# Mutating a minibinder against 4-alpha-glucanotransferase

The target was 4-alpha-glucanotransferase from Bacillota.

Target sequence: MAVKERFEGNPWTEWAEDIRLRWANAMDYYRRELYFDIEFQQYLQFQFFRQWKKLREYANDKGIQIVGDIPIYVAMDSADAWAHPELFQLDEENVPTAVAGCPPDGFSADGQLWGNPLYRWEYHKQTGYDWWITRLWFCFQMYDVVRIDHFRGFDEYYSIPYGEETAVNGHWEKGPGIELFRTMERRLGKHEVIAEDLGYVTDSVRQLVRDSGFPGMKVLEFAFDSRDSGSASDYFPHNFIENSVAYTGTHDNETLVGWFHSIPKKDLQMVRDYLCDQYTPEKQLYKPLISLVMRSISKTCVIPIQDYLGYDNSCRINKPSTLGTNWRWRIQKKELSSALQKEILAVTKRYGRMNWN

Starting binder sequence: MSLFMSYIPDEEFRDALFDGNMAGATAEDILEIISQYGDYEVTRFTDEEGLSMYFVNVLNFSDGKRYDIQILEDLNN

Predicted complex (target, then binder):
């Protein structure tokens, strides 16, 4: 951050050649020039870890685990890409040769161009995956459970030539597969991981998740979609598996109330048929839908507090690819009423999800 | 006690640090291992509950490269 501020907030890829390429004399110069700014950033990191440790210990003392999220890729302007260019598919000028994304499909004609640098997986294999192991180890110092985003990227990842405007000319390339996670277990021991395996996945991706032993994710709001007959069937509760984490919706989804108000009438009728419930008013359908998830075979269920409260999309946390209103919703203390607590406890007990040890 | 150390690209240096850490080294023991590979500067932050964070800049490393190493030590863990 200190060097980035010295260059007016520009990404490291636009910095002068000597610091951009981390020449020893440039590094020595800027360390002396920015000594106090660097120490301030280091102090902020220390204070963050100190305060986070206290928060985590408080939660753990109450029997609560903290789940953290790890993205598969790093940003191109990240310190990791700047400091360790050998880990990524970059040329001699540290410019990407290919970038991450998703191919065109029935939901996006041009696919998705994310722009993240891709890993040199053969180099990671030759070095014992040490960078990834260090990254995971750090996350396990901060969190009790780690969710790995875009888990399919470890089986096969989508590679788009640098400079393309869309994902159309990309192709699939083979990732590290199970060997990364076997190496992690050997080096770090057993840890709790959630594999984010949402969307359409191949049989090889399903095999990777099974071989890892990590639970995948099940999201009720991805069921009941008449436009998607392929992957939606995996999200019906009768198709859940025990080794999974089941959600009504994630922080990226509509609230339950918002969701069934926004889906087509045909899909809402499918929901009512599935519930065997033609008569419960729409404003109250969130309760039987929460029960549907909670009574499933999934070992872990995660229900957003907004769904227990019956709130609509005005209380949505995040709408991907939008600006202005994301991550702004906050619950008020009075909304955590005794009646709500008793209701949540009753549902938790009813479906056998209490831990009595 | 648990030690975290940042990624280190040089294999011999990395293996020396990892072997020391697995043998139950303290952060001071790790700094001694680092001193065998190059001069270093360190900034340390510590709280009263045994949490320490070290920011180590390795100078004059034997391969002519510079390394930035972070060490997190929790004496109560």
């Amino acid at each position: 951050m200190a060097v980035k501020e010295r260059f007016e907030g520009n990404p490291w890829t636009e910095w002068a050649e000597d610091i951009r390429l981390r020449w020893a004399n440039a590094m020595d110069y800027y360390r002396r020039e920015l000594y106090f700014d660097i120490e301030f950033q280091q102090y902020l990191q220390f204070q963050f870890f100190r305060q986070w440790k206290k928060l985590r210990e408080y939660a753990n003392d109450k029997g609560i685990q903290i789940v953290g999220d790890i993205p598969i890729y790093v940003a191109m302007d990240s310190a990791d890409a700047w400091a360790h260019p050998e880990l990524f598919q970059l040329d001699e000028e540290n410019v990407p040769t290919a970038v991450a994304g998703c191919p065109p499909d029935g939901f996006s004609a041009d696919g998705q161009l994310w722009g993240n640098p891709l890993y040199r997986w053969e180099y990671h294999k030759q070095t014992g995956y040490d960078w990834w192991i260090t990254r995971l180890w750090f996350c396990f110092q901060m969190y009790d459970v780690v969710r790995i985003d875009h888990f399919r990227g470890f089986d096969e990842y989508y590679s788009i030539p640098y400079g393309e405007e869309t994902a159309v000319n990309g192709h699939w390339e083979k990732g590290p597969g199970i060997e990364l996670f076997r190496t992690m277990e050997r080096r770090l021991g057993k840890h709790e991981v959630i594999a984010e395996d949402l969307g359409y996945v191949t049989d090889s991706v399903r095999q990777l998740v099974r071989d890892s032993g990590f639970p995948g994710m099940k999201v009720l709001e991805f069921a009941f979609d008449s436009r998607d007959s392929g992957s939606a069937s995996d999200y019906f509760p009768h198709n859940f598996i025990e080794n999974s984490v089941a959600y009504t919706g994630t922080h990226d989804n509509e609230t339950l109330v918002g969701w069934f108000h926004s889906i087509p009438k045909k899909d809402l009728q499918m929901v009512r048929d599935y519930l065997c419930d033609q008569y419960t008013p729409e404003k109250q359908l969130y309760k039987p839908l929460i029960s549907l998830v909670m009574r499933s075979i999934s070992k872990t269920c995660v229900i957003p507090i907004q769904d227990y409260l019956g709130y609509d999309n005005s209380c949505r946390i995040n709408k991907p690819s939008t600006l202005g209103t994301n991550w702004r919703w906050r619950i008020q203390k009075k909304e955590l009423s005794s009646a709500l607590q008793k209701e949540i406890l009753a549902v938790t007990k009813r479906y056998g999800r209490m831990n009595w040890n | 006690m648990s030690l975290f150390m940042s990624y280190i690209p040089d294999e011999e240096f990395r293996d020396a640090l990892f072997d020391g850490n697995m043998a139950g080294a303290t952060a001071e023991d790790i700094l001694e291992i680092i001193s065998q590979y190059g001069d270093y500067e360190v900034t340390r932050f510590t709280d009263e509950e045994g949490l320490s964070m070290y920011f180590v800049n390795v100078l004059n490393f034997s391969d002519g490269k510079r390394y930035d190493i972070q060490i997190l030590e929790d004496l109560n863990n």

All structures, and every judgment of how a mutation affected binding, were computed rather than measured.

Round 1. The predicted affinity conferred by the binder mutation M5->E trailed that of the starting design. M5, on the first strand, had only grazed target T134 and W137, and the glutamate grazed T134 alone. Elsewhere, binder Y7 gained a hydrogen bond to target Y123, while binder P9 left target H84. A charge may have been unwelcome beside this largely nonpolar surface, although such light contacts explained little. The starting design remained the current lead.

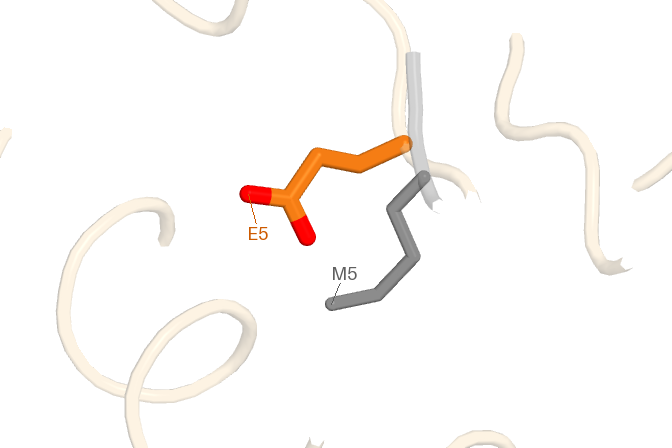
M5->E, with the old side chain gray and the new one orange; target residues, blue in the close-ups, are too distant to appear here. Here and below, any dashes link polar atoms that lie close in one sampled model; some don't hold up in repeat predictions, and the text doesn't count them.

Round 2. According to the structural model, F18->W left binding to the target about the same. In the first helix, F18 had rested against target R187. The larger tryptophan kept that contact, reached target T134, W137 and L188, and hydrogen-bonded to target D130. Among other shifts, binder S2 engaged target Q141, while binder F4 lost target T134 and binder N57 lost target R31. The gains and losses may have cancelled, and the mutation was not kept.

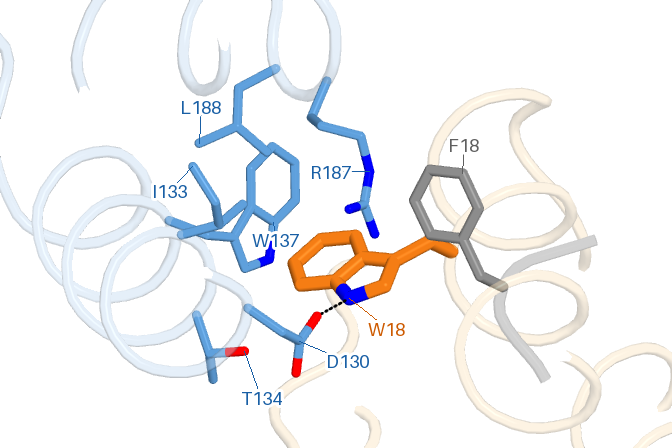
F18->W among target D130, I133, T134, W137, R187 and L188.

Round 3. With F55->H swapped in, the design ended up a weaker predicted binder. F55, on the third strand, had lain against target Q42 and Q45. Histidine retained both and added a hydrogen bond to the Q42 backbone, while binder F4 shifted from target T134 and W137 toward F49 and Q141. Histidine is more polar than phenylalanine, so the new bond may not have repaid the cost of removing its ring from water. The current lead kept F55.

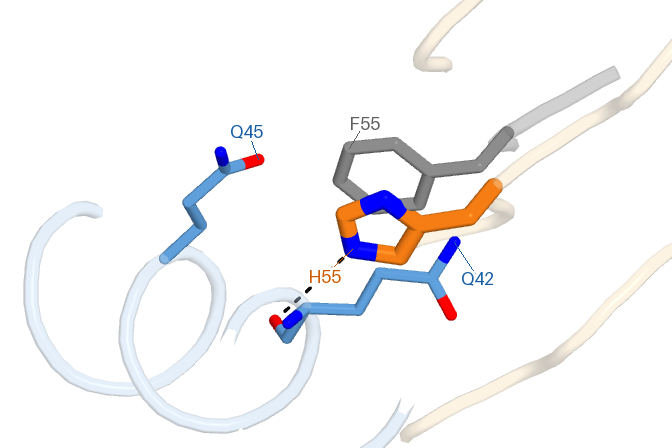
F55->H beside target Q42 and Q45.

Round 4. Y7->V, set against the current lead, was predicted to bind more weakly. From the loop after the first strand, Y7 had nestled among target H84, L87, D130 and W131. Valine only brushed H84, and binder P9 lost its contact with that histidine. A short, branched side chain apparently could not fill the space occupied by the aromatic ring, so hydrophobicity alone seemed insufficient here. The tyrosine stayed.

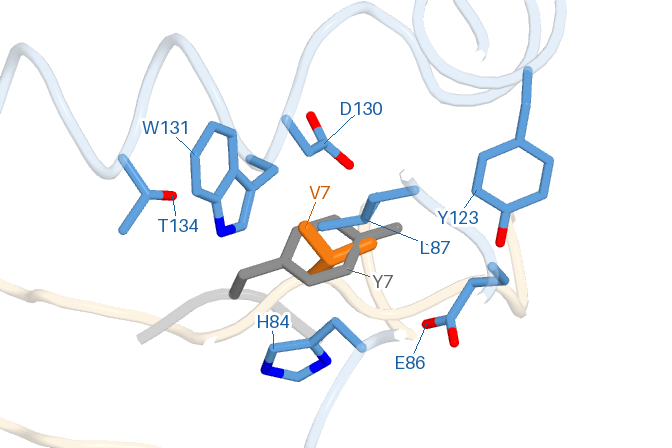
Y7->V with surrounding target residues, including H84, L87, D130 and W131.

Round 5. The computed affinity conferred by Y7->I/F18->W/D47->I fell far below that of the current lead. Previously, binder Y7 had occupied the site around target W131, binder F18 had touched target R187, and D47 on the binder's second strand had met target R50. The variant could not be placed reliably on the target, so its contacts were unknown. Round 4 made the loss of tyrosine a plausible contributor, but the three effects could not be separated. None of the mutations was kept.

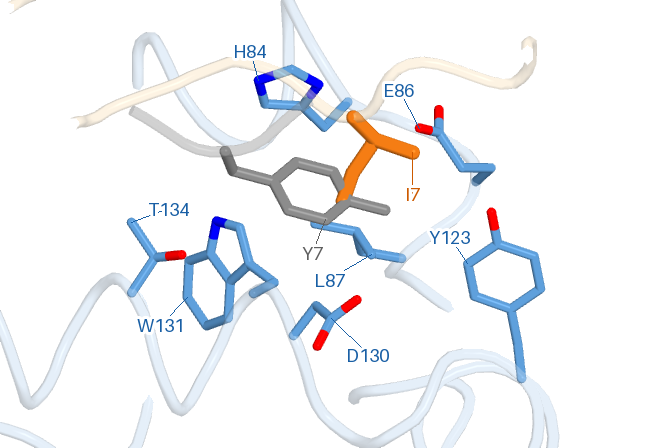
Y7->I, with the variant laid onto the earlier design's pose, near target H84, L87, D130 and W131.

Round 6. In the structural model, T46->L left binding essentially unaffected. On the second strand, both threonine and leucine made only glancing contact with target F46, although binder F4 picked up target Q141 in the variant. Neighboring side chains in a strand point to opposite faces, so with binder F45 and D47 facing the target, the added hydrophobic bulk probably pointed mostly away. The current lead was unchanged.

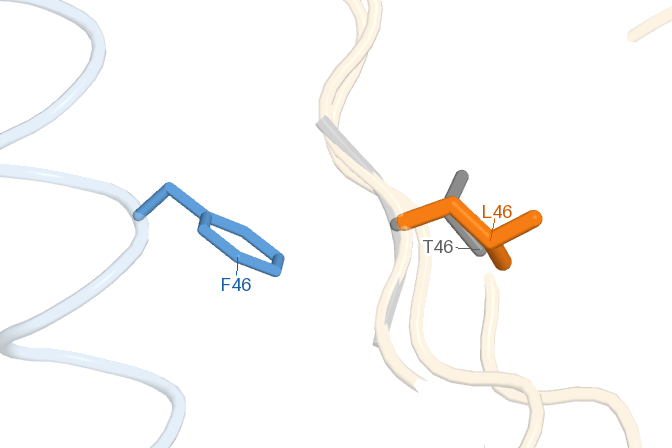
Binder T46->L next to target F46.

Round 7. Swapping in P9->L produced a design expected to bind less tightly. This loop proline had leaned on target H84, whereas leucine lay against target E86 and Y123. The H84 contact had also vanished in round 2 without a net penalty, so its loss was an incomplete explanation. Proline restricts the backbone and may have helped shape the loop carrying binder Y7. It was retained.

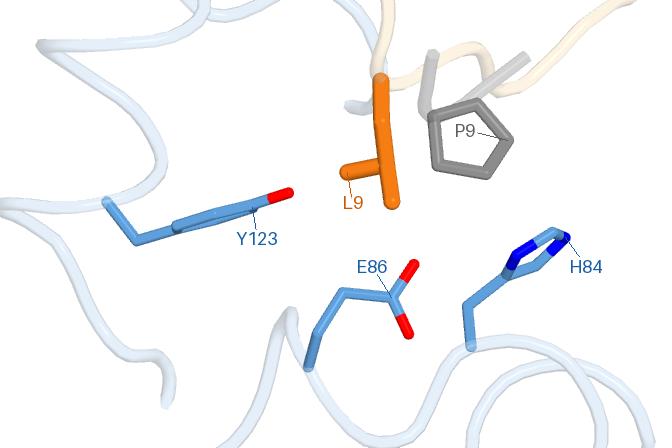
P9->L with target H84, E86 and Y123.

Round 8. R14->N, compared with the current lead, was stronger in predicted binding. In the first helix, R14 had formed a salt bridge with target D130; asparagine stayed against that aspartate and hydrogen-bonded to it instead. Binder D15 also gained a salt bridge to target R187, binder F18 reached target I133, and binder F4 reached target Q141. Exposed salt bridges often contribute little, and the shorter side chain may have let the helix settle more favorably. This variant became the current lead.

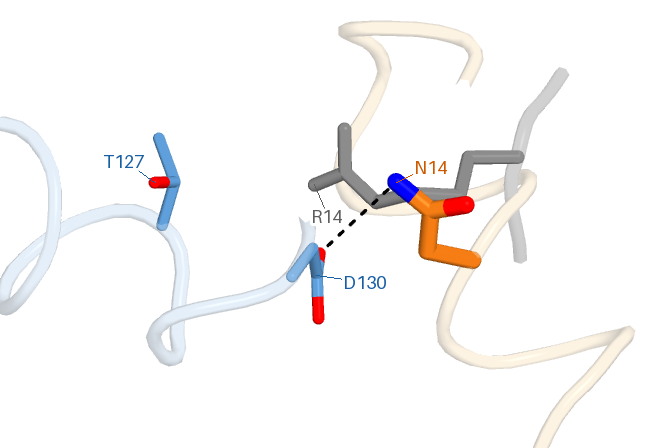
R14->N near target T127 and D130.

Round 9. The modelled affinity conferred by M53->Y trailed that of the current lead. M53, on the third strand, had fitted against target Q45, F46 and F49. Tyrosine preserved those contacts and added a hydrogen bond to Q45, but the salt bridge between binder D15 and target R187 disappeared. Flexible methionine may have conformed to this aromatic surface more readily than a rigid ring, which could have disturbed the fit elsewhere. The mutation was dropped.

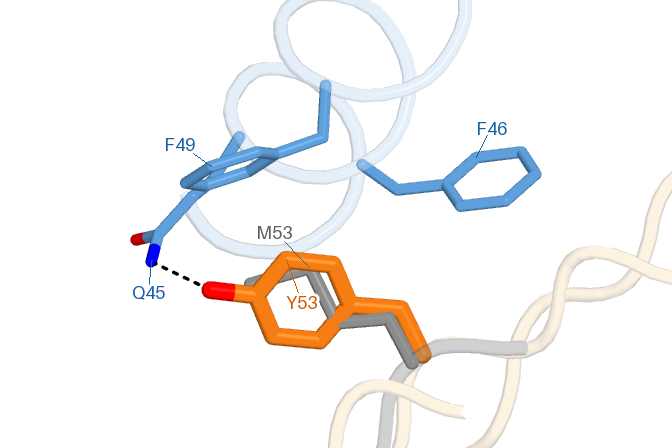
M53->Y against target Q45, F46 and F49.

Round 10. According to the model, F18->W/D47->Y/R66->I greatly decreased binding to the target. In the current lead, binder F18 touched target I133, W137 and R187, and binder D47 touched target R50. Binder R66, in a loop, lay against target M27 and paired with target D28. No dependable bound arrangement emerged for the variant, so contacts could not explain the drop. As in round 5, F18->W had been combined with loss of D47, but neither round isolated a cause. The set was discarded.

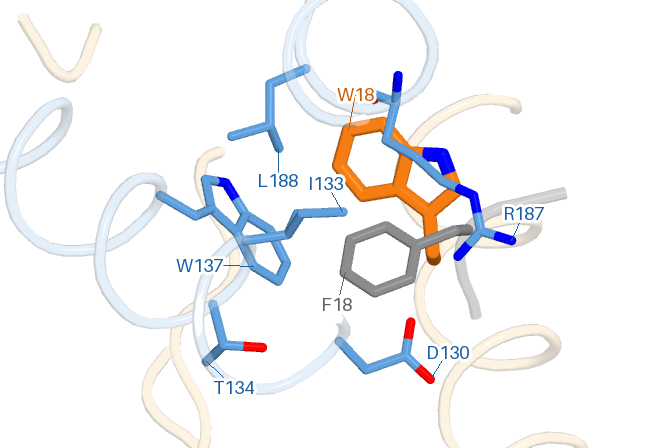
F18->W, with the variant laid onto the earlier design's pose, near target I133, W137, R187 and L188.

Round 11. With S2->N swapped in, the design was predicted to bind much like the current lead. Near the beginning of the first strand, serine and asparagine alike only skimmed target Q141, and binder F4 lost its contact with that glutamine. Exchanging small polar residues at the rim of the interface seemed to matter little, and S2 stayed.

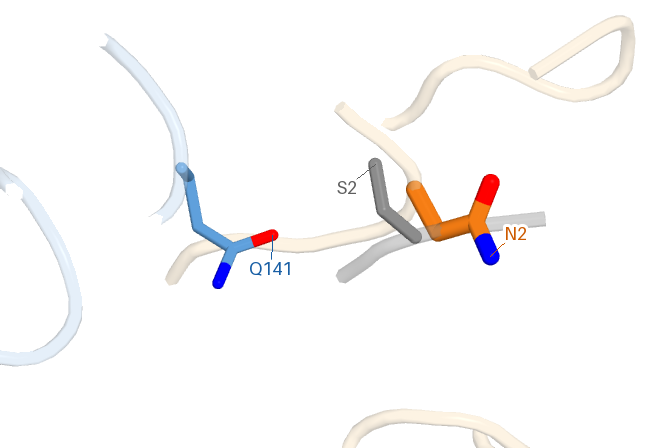
S2->N beside target Q141.

Round 12. R66->P, relative to the current lead, was weaker in computed binding. The loop gave up its contact with target M27 and its salt bridge to target D28, leaving proline just within reach of target R22. The first strand also rearranged: binder F4 lost target T134, W137 and F138, while binder L3 and M5 found new contacts. Either the missing arginine interactions or proline's constraint on the backbone could have been responsible. The mutation was not carried forward.

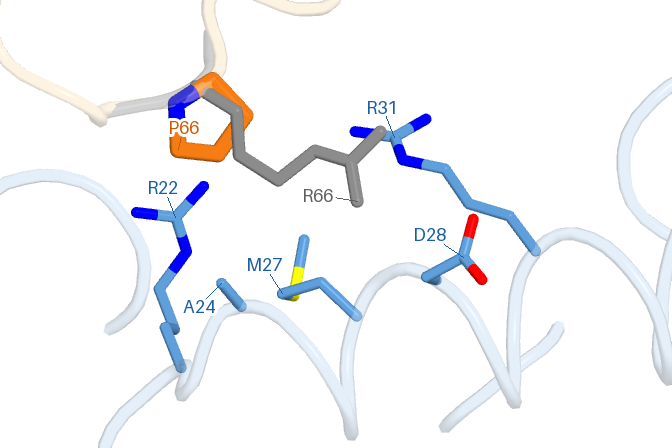
R66->P near target R22, A24, M27, D28 and R31.

Round 13. The affinity predicted for F18->Y/R66->S/D68->K fell short of that of the current lead. Binder Y18 kept target R187 but lost I133 and W137. Neither S66 nor K68, on the binder's fourth strand, maintained contact with the target, so the salt bridges to target D28 and R31 were gone. Poorer helix packing and a charge reversal near R31 were both plausible costs, but their shares were unknown. The current lead stood.

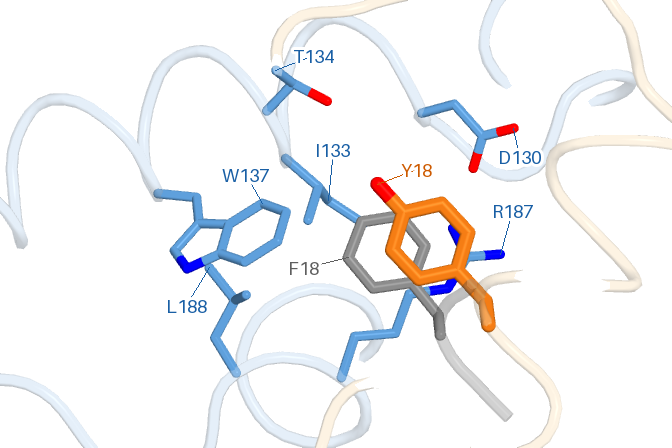
F18->Y among target D130, I133, T134, W137, R187 and L188.

Round 14. According to the structural model, N21->A increased binding to the target. N21, in the first helix, had made no lasting target contact, whereas alanine sat against target W137. Neighboring binder M22 reached target L188, although binder P9 lost target H84. Alanine favors helices and offers a small nonpolar surface, which probably suited the tryptophan better than a polar amide did. The mutation joined R14->N in the current lead.

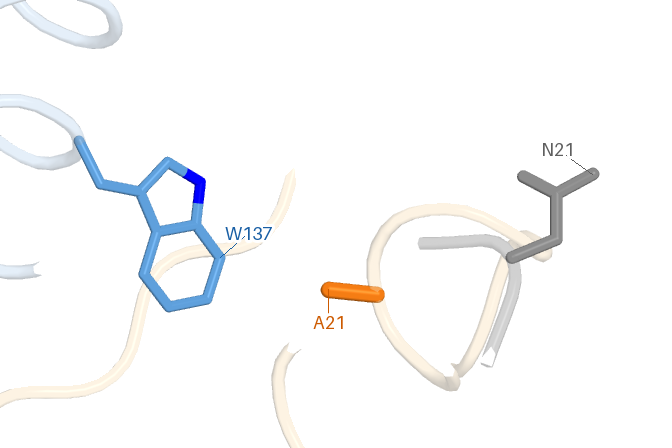
N21->A, with the old binder laid onto the new pose, beside target W137.

Round 15. With D15->Q/F55->M/R66->N swapped in, the design ended up a stronger predicted binder. In the first helix, Q15 replaced the salt bridge to target R187 with packing and hydrogen bonds to that residue's side chain and backbone. On the third strand, M55 kept target Q42 and Q45 and also reached F46. In the loop, N66 lost the salt bridge to target D28 and found no stable partner. Binder L3 engaged target W137 and Q141, while binder F4 exchanged target T134 and W137 for F49. No single mutation could be credited, but the D28 salt bridge appeared dispensable in this combination. All three were kept.

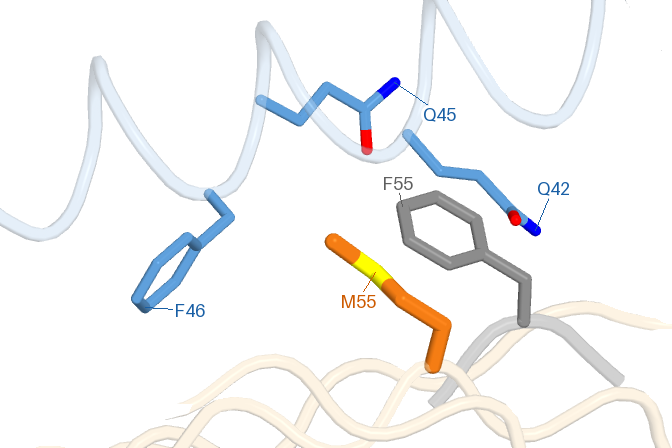
F55->M against target Q42, Q45 and F46.

The best design overall carried R14->N/D15->Q/N21->A/F55->M/R66->N. It was predicted to bind far better than the starting design, and its interface was modelled with confidence.

Final binder sequence: MSLFMSYIPDEEFNQALFDGAMAGATAEDILEIISQYGDYEVTRFTDEEGLSMYMVNVLNFSDGKNYDIQILEDLNN

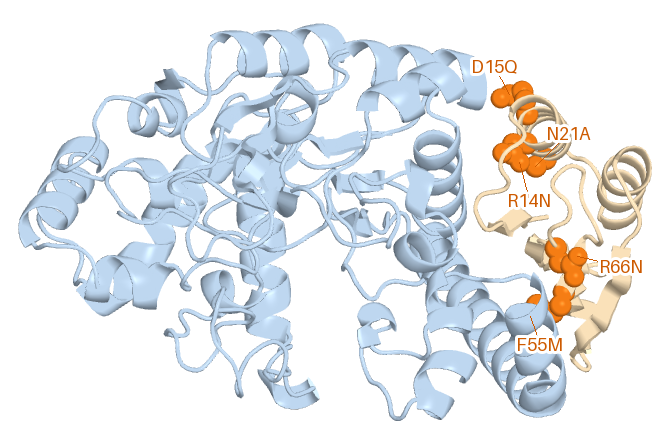
The whole final complex, with the target pale blue, the binder pale orange and the side chains that differ from the start as orange spheres.

Against this target, the predictions favored broad hydrophobic packing bordered by polar contacts. Binder position 7 called for the reach of tyrosine among target H84, L87, D130 and W131, with proline preferred at position 9 in the same loop. Binder L3, F18, A21 and M22 gathered around target W137, where a small nonpolar residue at position 21 helped on its own, and binder F4 met target F49, F138 and M142. On the sheet, binder F45, M53 and M55 covered target F46, with methionine preferred to tyrosine at position 53.

At the polar border, the predictions favored neutral amides: binder N14 against target D130 and, as part of a combination, binder Q15 against target R187. Binder E11 also paired with that arginine, while binder D47 and E49 complemented the basic patch at target R50 and K54, although none of these acids was tested alone.

The predictions disfavored glutamate at binder position 5, a short branched residue at 7, histidine at 55 and proline at 66, as well as the combinations that removed D47 or reversed the charge of D68. Extra bulk at 18 or 46 brought no predicted gain, and an added hydrogen bond did not by itself make a better design.